The target is a DUF3194 domain-containing protein from unclassified Methanomassiliicoccales.

Target sequence: MTEDSKKLAGAGSTGVELHLEKARVPSEIFKEALDRFIMSWAKDLEGRGALIGHVKMIAEVDLGYYKLSVVDVGLGVEKDDGLEDGNVTKGRVRIMAAVLNLDDEEVERSLEKALEGLSRDVHFHKAGHQCAHGH

Starting nanobody, numbered sequentially along its chain: QVQLVESGGGLVQAGGSLRLSCAASGSIGNVIFSGWYRQAPGKQRELVAAITGGGRTLYADSVKGRFTISRDNAKNTVYLQMNSLKPGDTAVYYCNLFVLRGFYFEQYWGQGTQVTVSS

Predicted starting complex, target first:
Amino acid sequence: MTEDSKKLAGAGSTGVELHLEKARVPSEIFKEALDRFIMSWAKDLEGRGALIGHVKMIAEVDLGYYKLSVVDVGLGVEKDDGLEDGNVTKGRVRIMAAVLNLDDEEVERSLEKALEGLSRDVHFHKAGHQCAHGH
Amino acid sequence: QVQLVESGGGLVQAGGSLRLSCAASGSIGNVIFSGWYRQAPGKQRELVAAITGGGRTLYADSVKGRFTISRDNAKNTVYLQMNSLKPGDTAVYYCNLFVLRGFYFEQYWGQGTQVTVSS
């Protein structure tokens, strides 16, 4: 039973799901945008005083998958690249983090800022009730 | 499912030391961070110490320099070494484990272990 949802004092987390529809983004440009996003967000979290537990994203698109993780900004981005060459046209990107020293609201504000940058690089559409409000 | 068992609490004189252990068993998964919280009668539960999966640590100001958190990944056990104990450290100490399963966070709490520091 996982019903104990009481928030851990001194910690924060958030997550969002973004959707890509009717796109035409070369796979290398798509990966570069996600790489830039996850490092920028991890750095913003640390700049706010966070001690990162995990920052994770997974893109599941028509060319396969691309998974990124940051557990320590100094160690860089761990990548699991299962994306074929071509143009990404549709799929979803799930993004999440858990940190110490920030509460949920602070982590959510950091994510909202970082999503503005991602939205300028790749045009995502809001998922119905699941989408982060990046615009 | 994860179960957490704390041990090492007890009665100790001020200035003394205790070492708490928290053994995790079951389908533990990817541990994002784990930590120790404490709650004294009439007070809110507070973070004492935490350690991330990458080994970085965080301490409450009231325990810095006296308490040390550590983790043995092979044993799935988290420790809290408590030195120079003060009566104000008297509380029930709870272990917490924060894990990632796929794309879900889950938390687990131990039942708690009493630490009593006499003057």

Every structure and outcome described here is a model's prediction, and none comes from an experiment.

The first variant swaps L to S at position 58, in the binder's CDR2, and F to D at position 103, in CDR3. Together they appear inconsequential for predicted binding. S58 trades packing against target L100 and N101 for a hydrogen bond to N101. F103 lies across target K56, I58 and R94 through M96, whereas D103 reaches only I58 and R94 but forms a salt bridge with the arginine. Polar bonds may compensate for the lost hydrophobic cover. The starting sequence remains the working design.

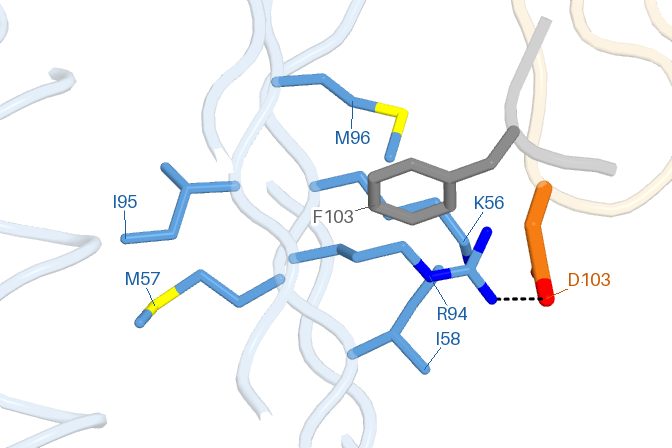
F to D at binder position 103 near target K56, I58, R94 and M96, with the old side chain gray, the new one orange and target residues blue. Only one of the repeated predictions is pictured each time, with dashes for its possible hydrogen bonds; a bond that most other predictions lack is treated as absent in the text.

Following F to W at position 33, in CDR1, and V to L at position 99, in CDR3, the complex shows improved predicted binding. W33 keeps the phenylalanine's contacts with target L8, A11, A98, V99 and L100 and extends to target G53. A broad indole suits this nonpolar patch, where glycine and alanines leave room. Binder position 99 has no steady contact in either form, so tryptophan is the likelier contributor, though it is not tested alone. Both swaps enter the working design.

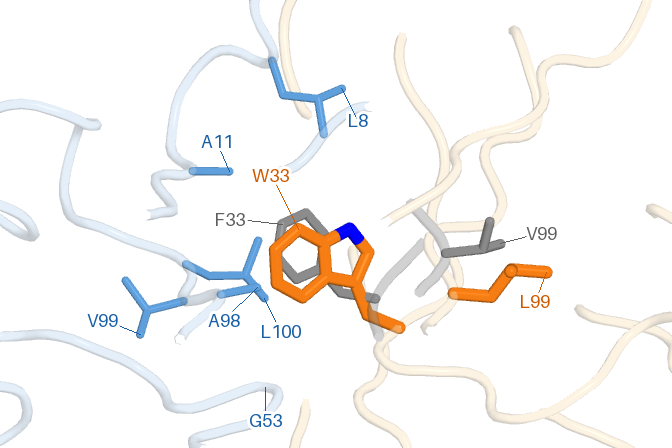
F to W at position 33 and V to L at position 99, with target L8, A11, G53 and A98 through L100.

For the variant with N to T at position 30, in CDR1, and Q to F at position 107, in CDR3, the computed strength of binding persists. Either residue at 30 only grazes target H54. F107 adds target S5 and K6 to the existing L8 contact, while binder F105 loses target A97. Covering this polar stretch with a ring seems to earn little, and neither swap is kept.

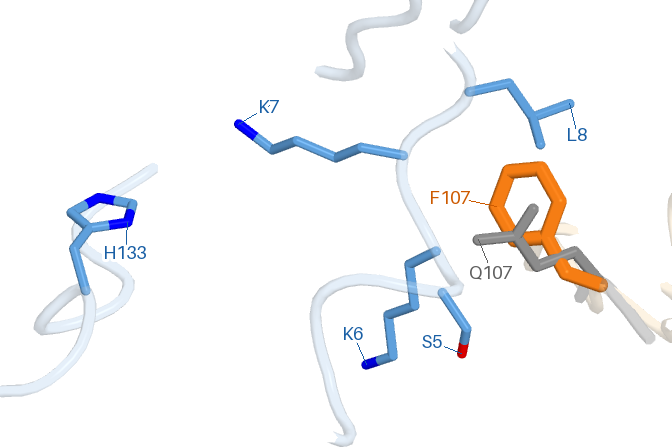
Q to F at position 107, with target S5 through L8.

As a result of I to K at position 32, in CDR1, and E to G at position 106, in CDR3, predicted affinity decreases sharply. K32 still meets target G53 and H54, even hydrogen-bonding to the histidine, but loses A98. Binder L100 also leaves target K56. Position 106 hardly reaches the target either way. Confining a charge against the target's strands may be costly, or glycine may loosen CDR3. Both swaps are discarded.

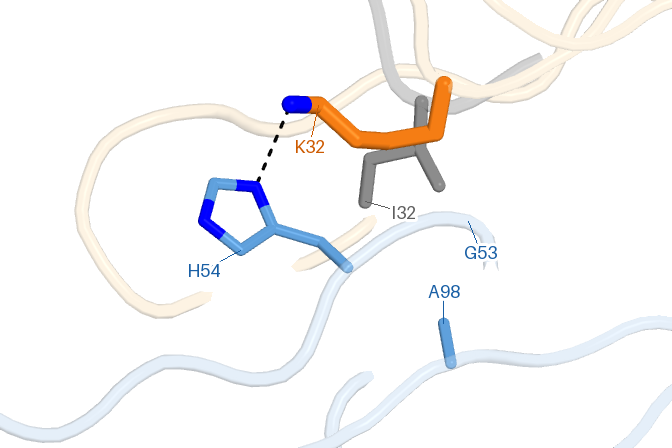
I to K at position 32, with target G53, H54 and A98.

In terms of binding the target, L to F at position 58 and F to L at position 103 presumably make the binder inferior to the working design. F58 touches target N101 but no longer target L100. L103 retains only target I58 and R94, much as aspartate does, but cannot form a salt bridge. Both sites thus seem to give up packing with no polar bond in return, and the working design stands.

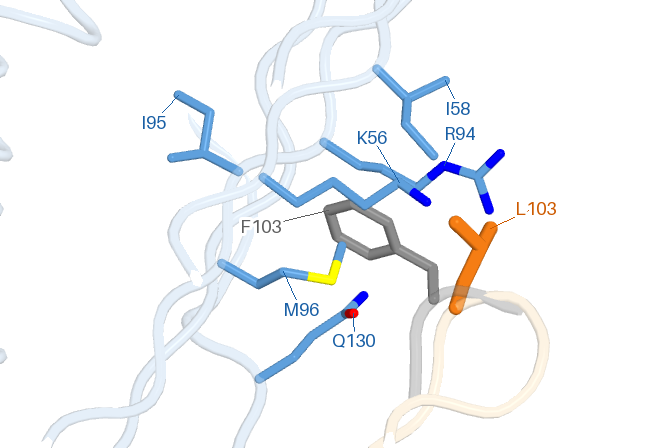
F to L at position 103, with target K56, I58 and R94 through M96.

It seems that I to V at position 32 and L to S at position 58, when placed in the working design, are favorable to predicted binding. V32 stays against target G53 and H54 while releasing A98, and S58 only brushes target L51 and N101. The contacts shrink, so they do not explain the gain, although smaller side chains might let the surfaces settle together more easily. Both swaps are carried forward.

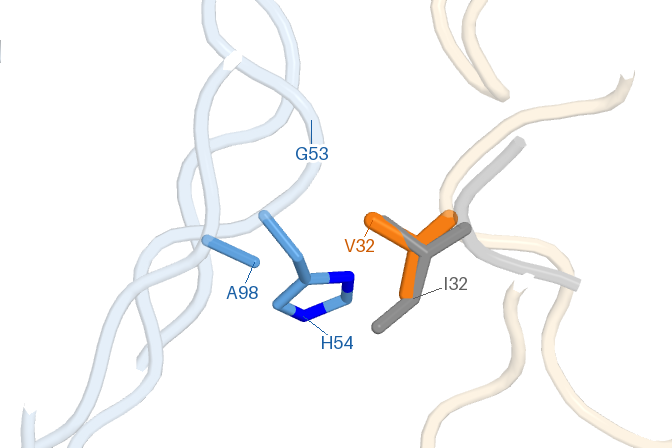
I to V at position 32, with target G53, H54 and A98.

Following V to Y at position 32 and G to E at position 102, in CDR3, the modelled complex shows severely impaired binding. Y32 meets the same target G53 and H54 as valine, and E102 makes only glancing contact with target K56 and M96. Little in these contacts accounts for the loss. The ring may be too bulky, or CDR3 may need the backbone freedom of glycine. Neither swap is kept.

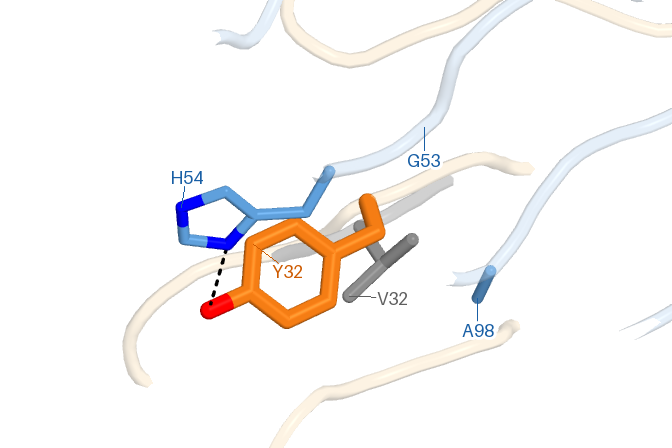
V to Y at position 32, with target G53, H54 and A98.

For the variant with F to K at position 98 and Q to K at position 107, both in CDR3, the predicted strength of binding is about the same. F98 packs against target L8 and A98, whereas K98 merely skims S13 and A98. Position 107 stays marginal, and binder W33 loses target L8. This packing appears dispensable here, but the lysines bring no advantage and are left out.

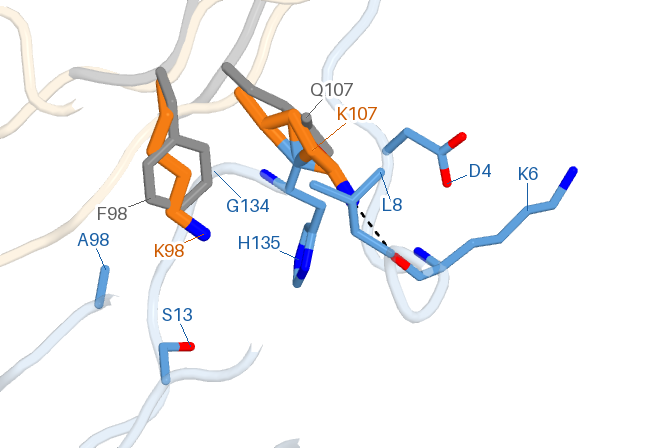
F to K at position 98 and Q to K at position 107, with target K6, L8, S13 and A98.

As a result of T to M at position 52 and S to T at position 58, both in CDR2, computed affinity holds. M52 extends from target L51 to target L100, and T58 settles against L51. Meanwhile, the binder's framework residue Y37 loses its hydrogen bond to the backbone of target A9. That loss may offset the added packing on the leucines. The working design is unchanged.

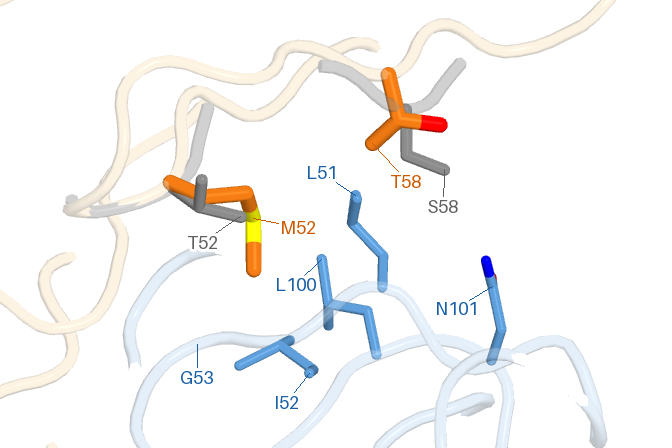
T to M at position 52 and S to T at position 58, with target L51, L100 and N101.

With F to Y at position 103 and Y to I at position 104, the binder is predicted to be on par with the working design. Y103 keeps target R94 but lets go of I58, I95 and M96. Position 104 goes from a faint touch on target M96 to no steady contact. Broad coverage by residue 103 therefore seems optional. Neither swap is adopted.

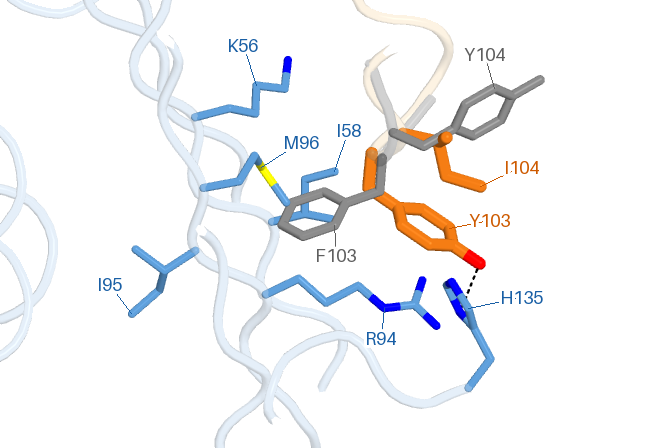
F to Y at position 103 and Y to I at position 104, with target I58 and R94 through M96.

Placed in the working design, T to D at position 52, F to Y at position 98 and G to N at position 102 seem strongly unfavorable to predicted binding. D52 gives up target L51, a poor partner for a carboxylate, and N102 only brushes target K56 and M96. Y98 keeps its packing and hydrogen-bonds to target S13, while binder R56 bonds to the backbone of target I52 and V71. These bonds do not rescue the variant, which is dropped. The charge at 52 and the loss of glycine at 102 are both plausible causes.

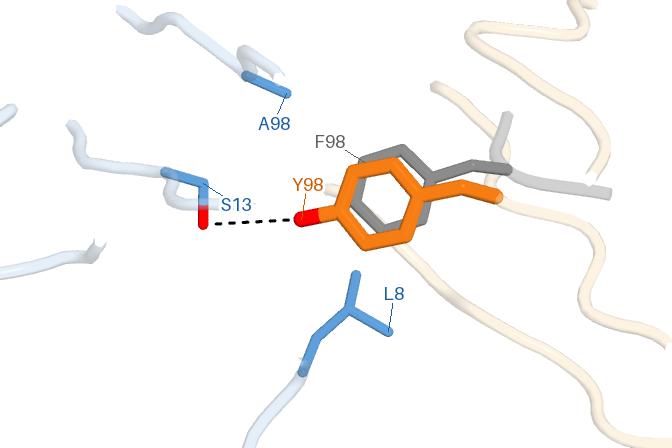
F to Y at position 98, with target L8, S13 and A98.

Following V to F at position 32 and F to R at position 103, the complex shows greatly impaired binding in the prediction. The model cannot place the binder reliably, so the new contacts are unknown. Judging from the old ones, F32 could crowd target G53 and H54, and R103 would bring positive charge toward target R94. Both swaps are rejected.

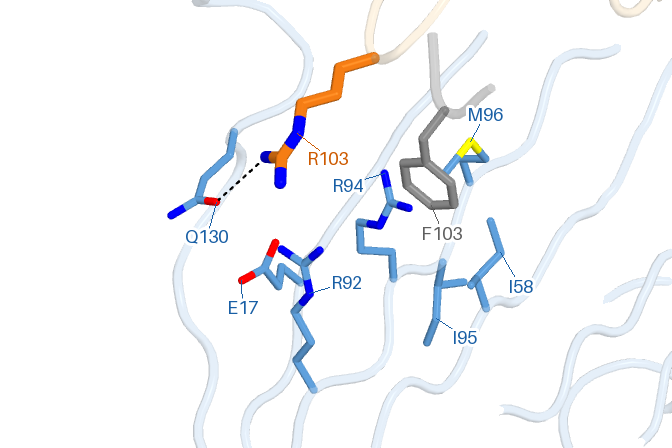
F to R at position 103, with target I58, R92, R94 and M96.

For the variant with V to I at position 32 and R to L at position 56, in CDR2, the predicted strength of binding shrinks. I32 regains target A98. L56 still lies against target L51 and D72 but forfeits arginine's salt bridge to D72. A hydrophobic side chain covering that carboxylate may be costly, and the return to isoleucine may undo part of the earlier gain. The working design stays as it is.

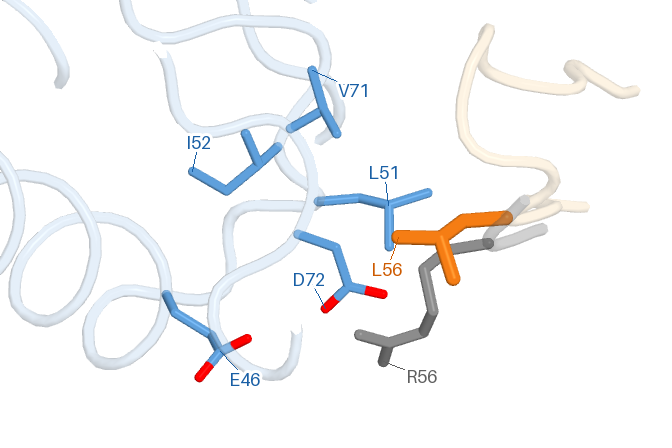
R to L at position 56, with target L51, V71 and D72.

As a result of S to H at position 58, F to R at position 105 and Y to R at position 108, expected affinity decreases. H58 hydrogen-bonds to target N101, and CDR3 position 108 remains without steady contact. F105 covers target S13 and M96 through A98, whereas R105 bonds to S13 and keeps M96 but leaves both alanines. Hydrogen bonds, including new ones elsewhere, seem a poor substitute for a ring on this nonpolar strand. None of the swaps is kept.

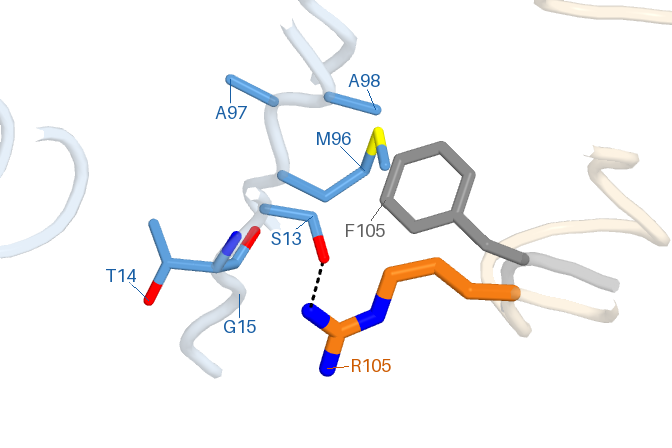
F to R at position 105, with target S13 and M96 through A98.

In terms of predicted binding, V to S at position 32, F to Y at position 98 and F to I at position 105 leave the binder inferior to the working design. S32 keeps target G53 and exchanges packing on H54 for a hydrogen bond. Y98 loses target A98, and I105 abandons the M96 to A98 strand for target A132, where the backbones hydrogen-bond. Uncovering that strand is a plausible cause, and the variant is set aside.

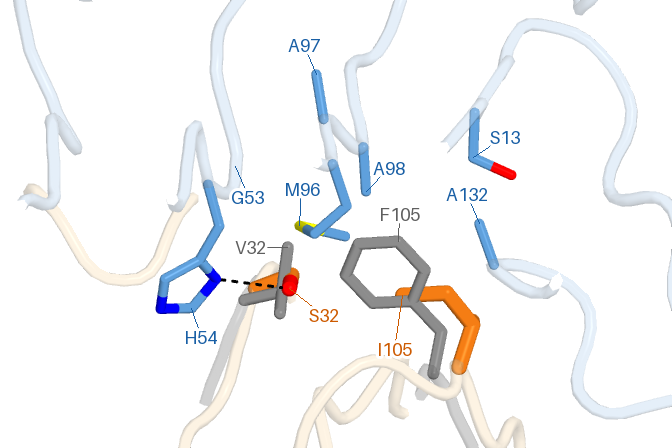
V to S at position 32 and F to I at position 105, with target G53, H54, M96 through A98 and A132.

It seems that G to S at position 53, in CDR2, and F to D at position 103 are favorable to modelled binding. Binder S53 lightly touches target G53 and V71, where glycine had no steady contact. D103 again trades broad packing for a salt bridge with target R94, and binder F105 gains target A132. The charge pairing is chemically apt, but the first variant also contained D103 and showed no gain, so serine or the changed surroundings may matter. Both swaps join the working design.

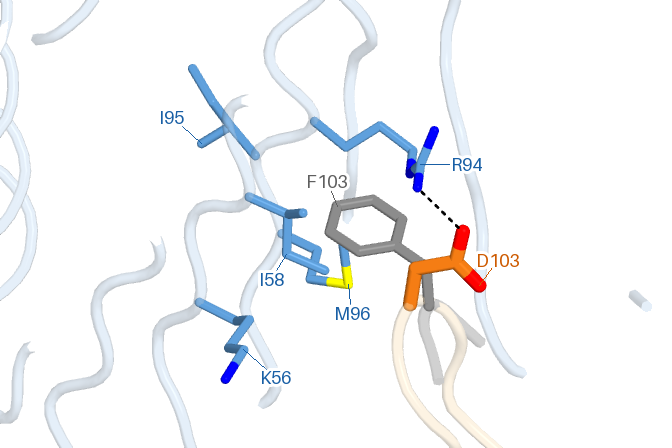
F to D at position 103, with target K56, I58 and R94 through M96.

Following F to N at position 98 and F to I at position 105, predicted binding is heavily impaired. N98 loses target A98 and scarcely reaches L8. I105 holds target M96 and A98 but loses A97 and A132, and binder D103 no longer packs against target R94. Since an earlier variant tolerates lysine at 98, the likelier problem is losing the ring at 105, or both rings together. The phenylalanines stay.

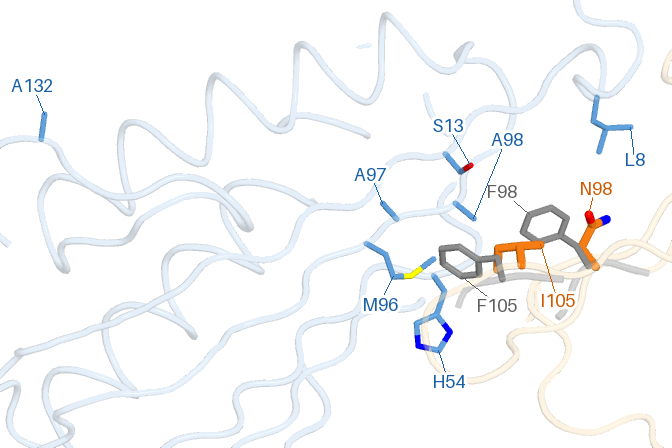
F to N at position 98 and F to I at position 105, with target L8, M96 through A98 and A132.

For the variant with S to M at position 34, in CDR1, and G to V at position 54 and R to G at position 56, in CDR2, the predicted strength of binding grows. Position 34 has no steady target contact before or after. V54 turns a faint touch on target V71 into hydrophobic packing, and binder S58 gains target L100. G56 gives up the salt bridge to target D72, which is therefore not essential. Unlike leucine, glycine leaves that carboxylate uncovered, and it may let CDR2 sit closer. All three swaps are kept, with the credit undivided.

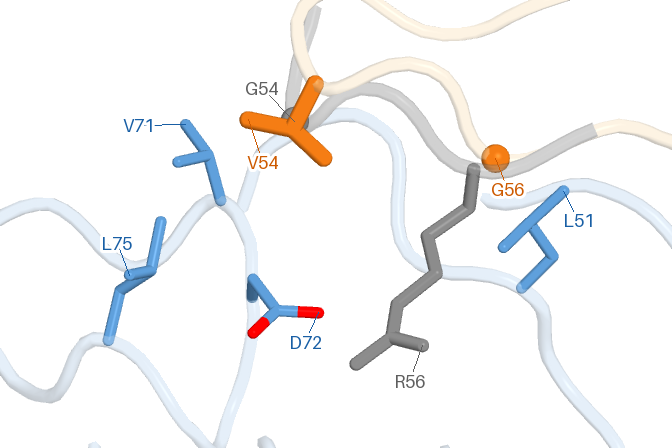
G to V at position 54 and R to G at position 56, with target L51, V71, D72 and L75.

This last working design is the best overall, with a confidently modelled interface and predicted binding far better than at the start.

Final sequence: QVQLVESGGGLVQAGGSLRLSCAASGSIGNVVWMGWYRQAPGKQRELVAAITSVGGTSYADSVKGRFTISRDNAKNTVYLQMNSLKPGDTAVYYCNLFLLRGDYFEQYWGQGTQVTVSS

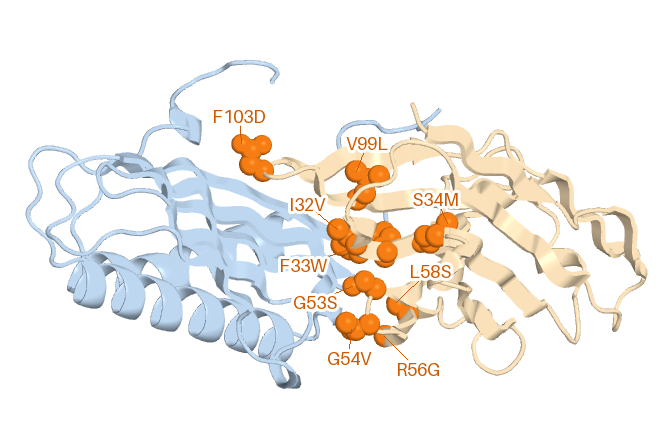
The whole final complex, with the target pale blue, the binder pale orange and side chains that differ from the start as orange spheres.

The predictions favor a binder that covers the target's nonpolar strands with well-placed aromatic rings. Binder W33 spans target A11, G53 and A98 through L100, and binder F105 lies over target H54 and M96 through A98. Every variant that replaces F105 fares worse, though always alongside other swaps. Binder F98, which is more negotiable, joins framework Y37 and W109 around target L8, while binder L100 rests on target H54 and K56.

Beside these rings, the predictions favor compact side chains: valine at binder position 32 against target G53 and H54, an uncharged residue at 52 against target L51, and valine at 54 against target V71, accompanied by S53 and G56. Polar residues fit where they have a matching partner, as binder S58 does with target N101 and binder D103 with target R94.

Swaps to avoid, with the caution that each is seen only in combination, are aromatic or polar residues at binder position 32, aspartate at 52, leucine at 56, rings at 58, replacement of G102, and leucine or arginine at 103. Across these predictions, extra hydrogen bonds are no dependable substitute for nonpolar cover of the target's strands.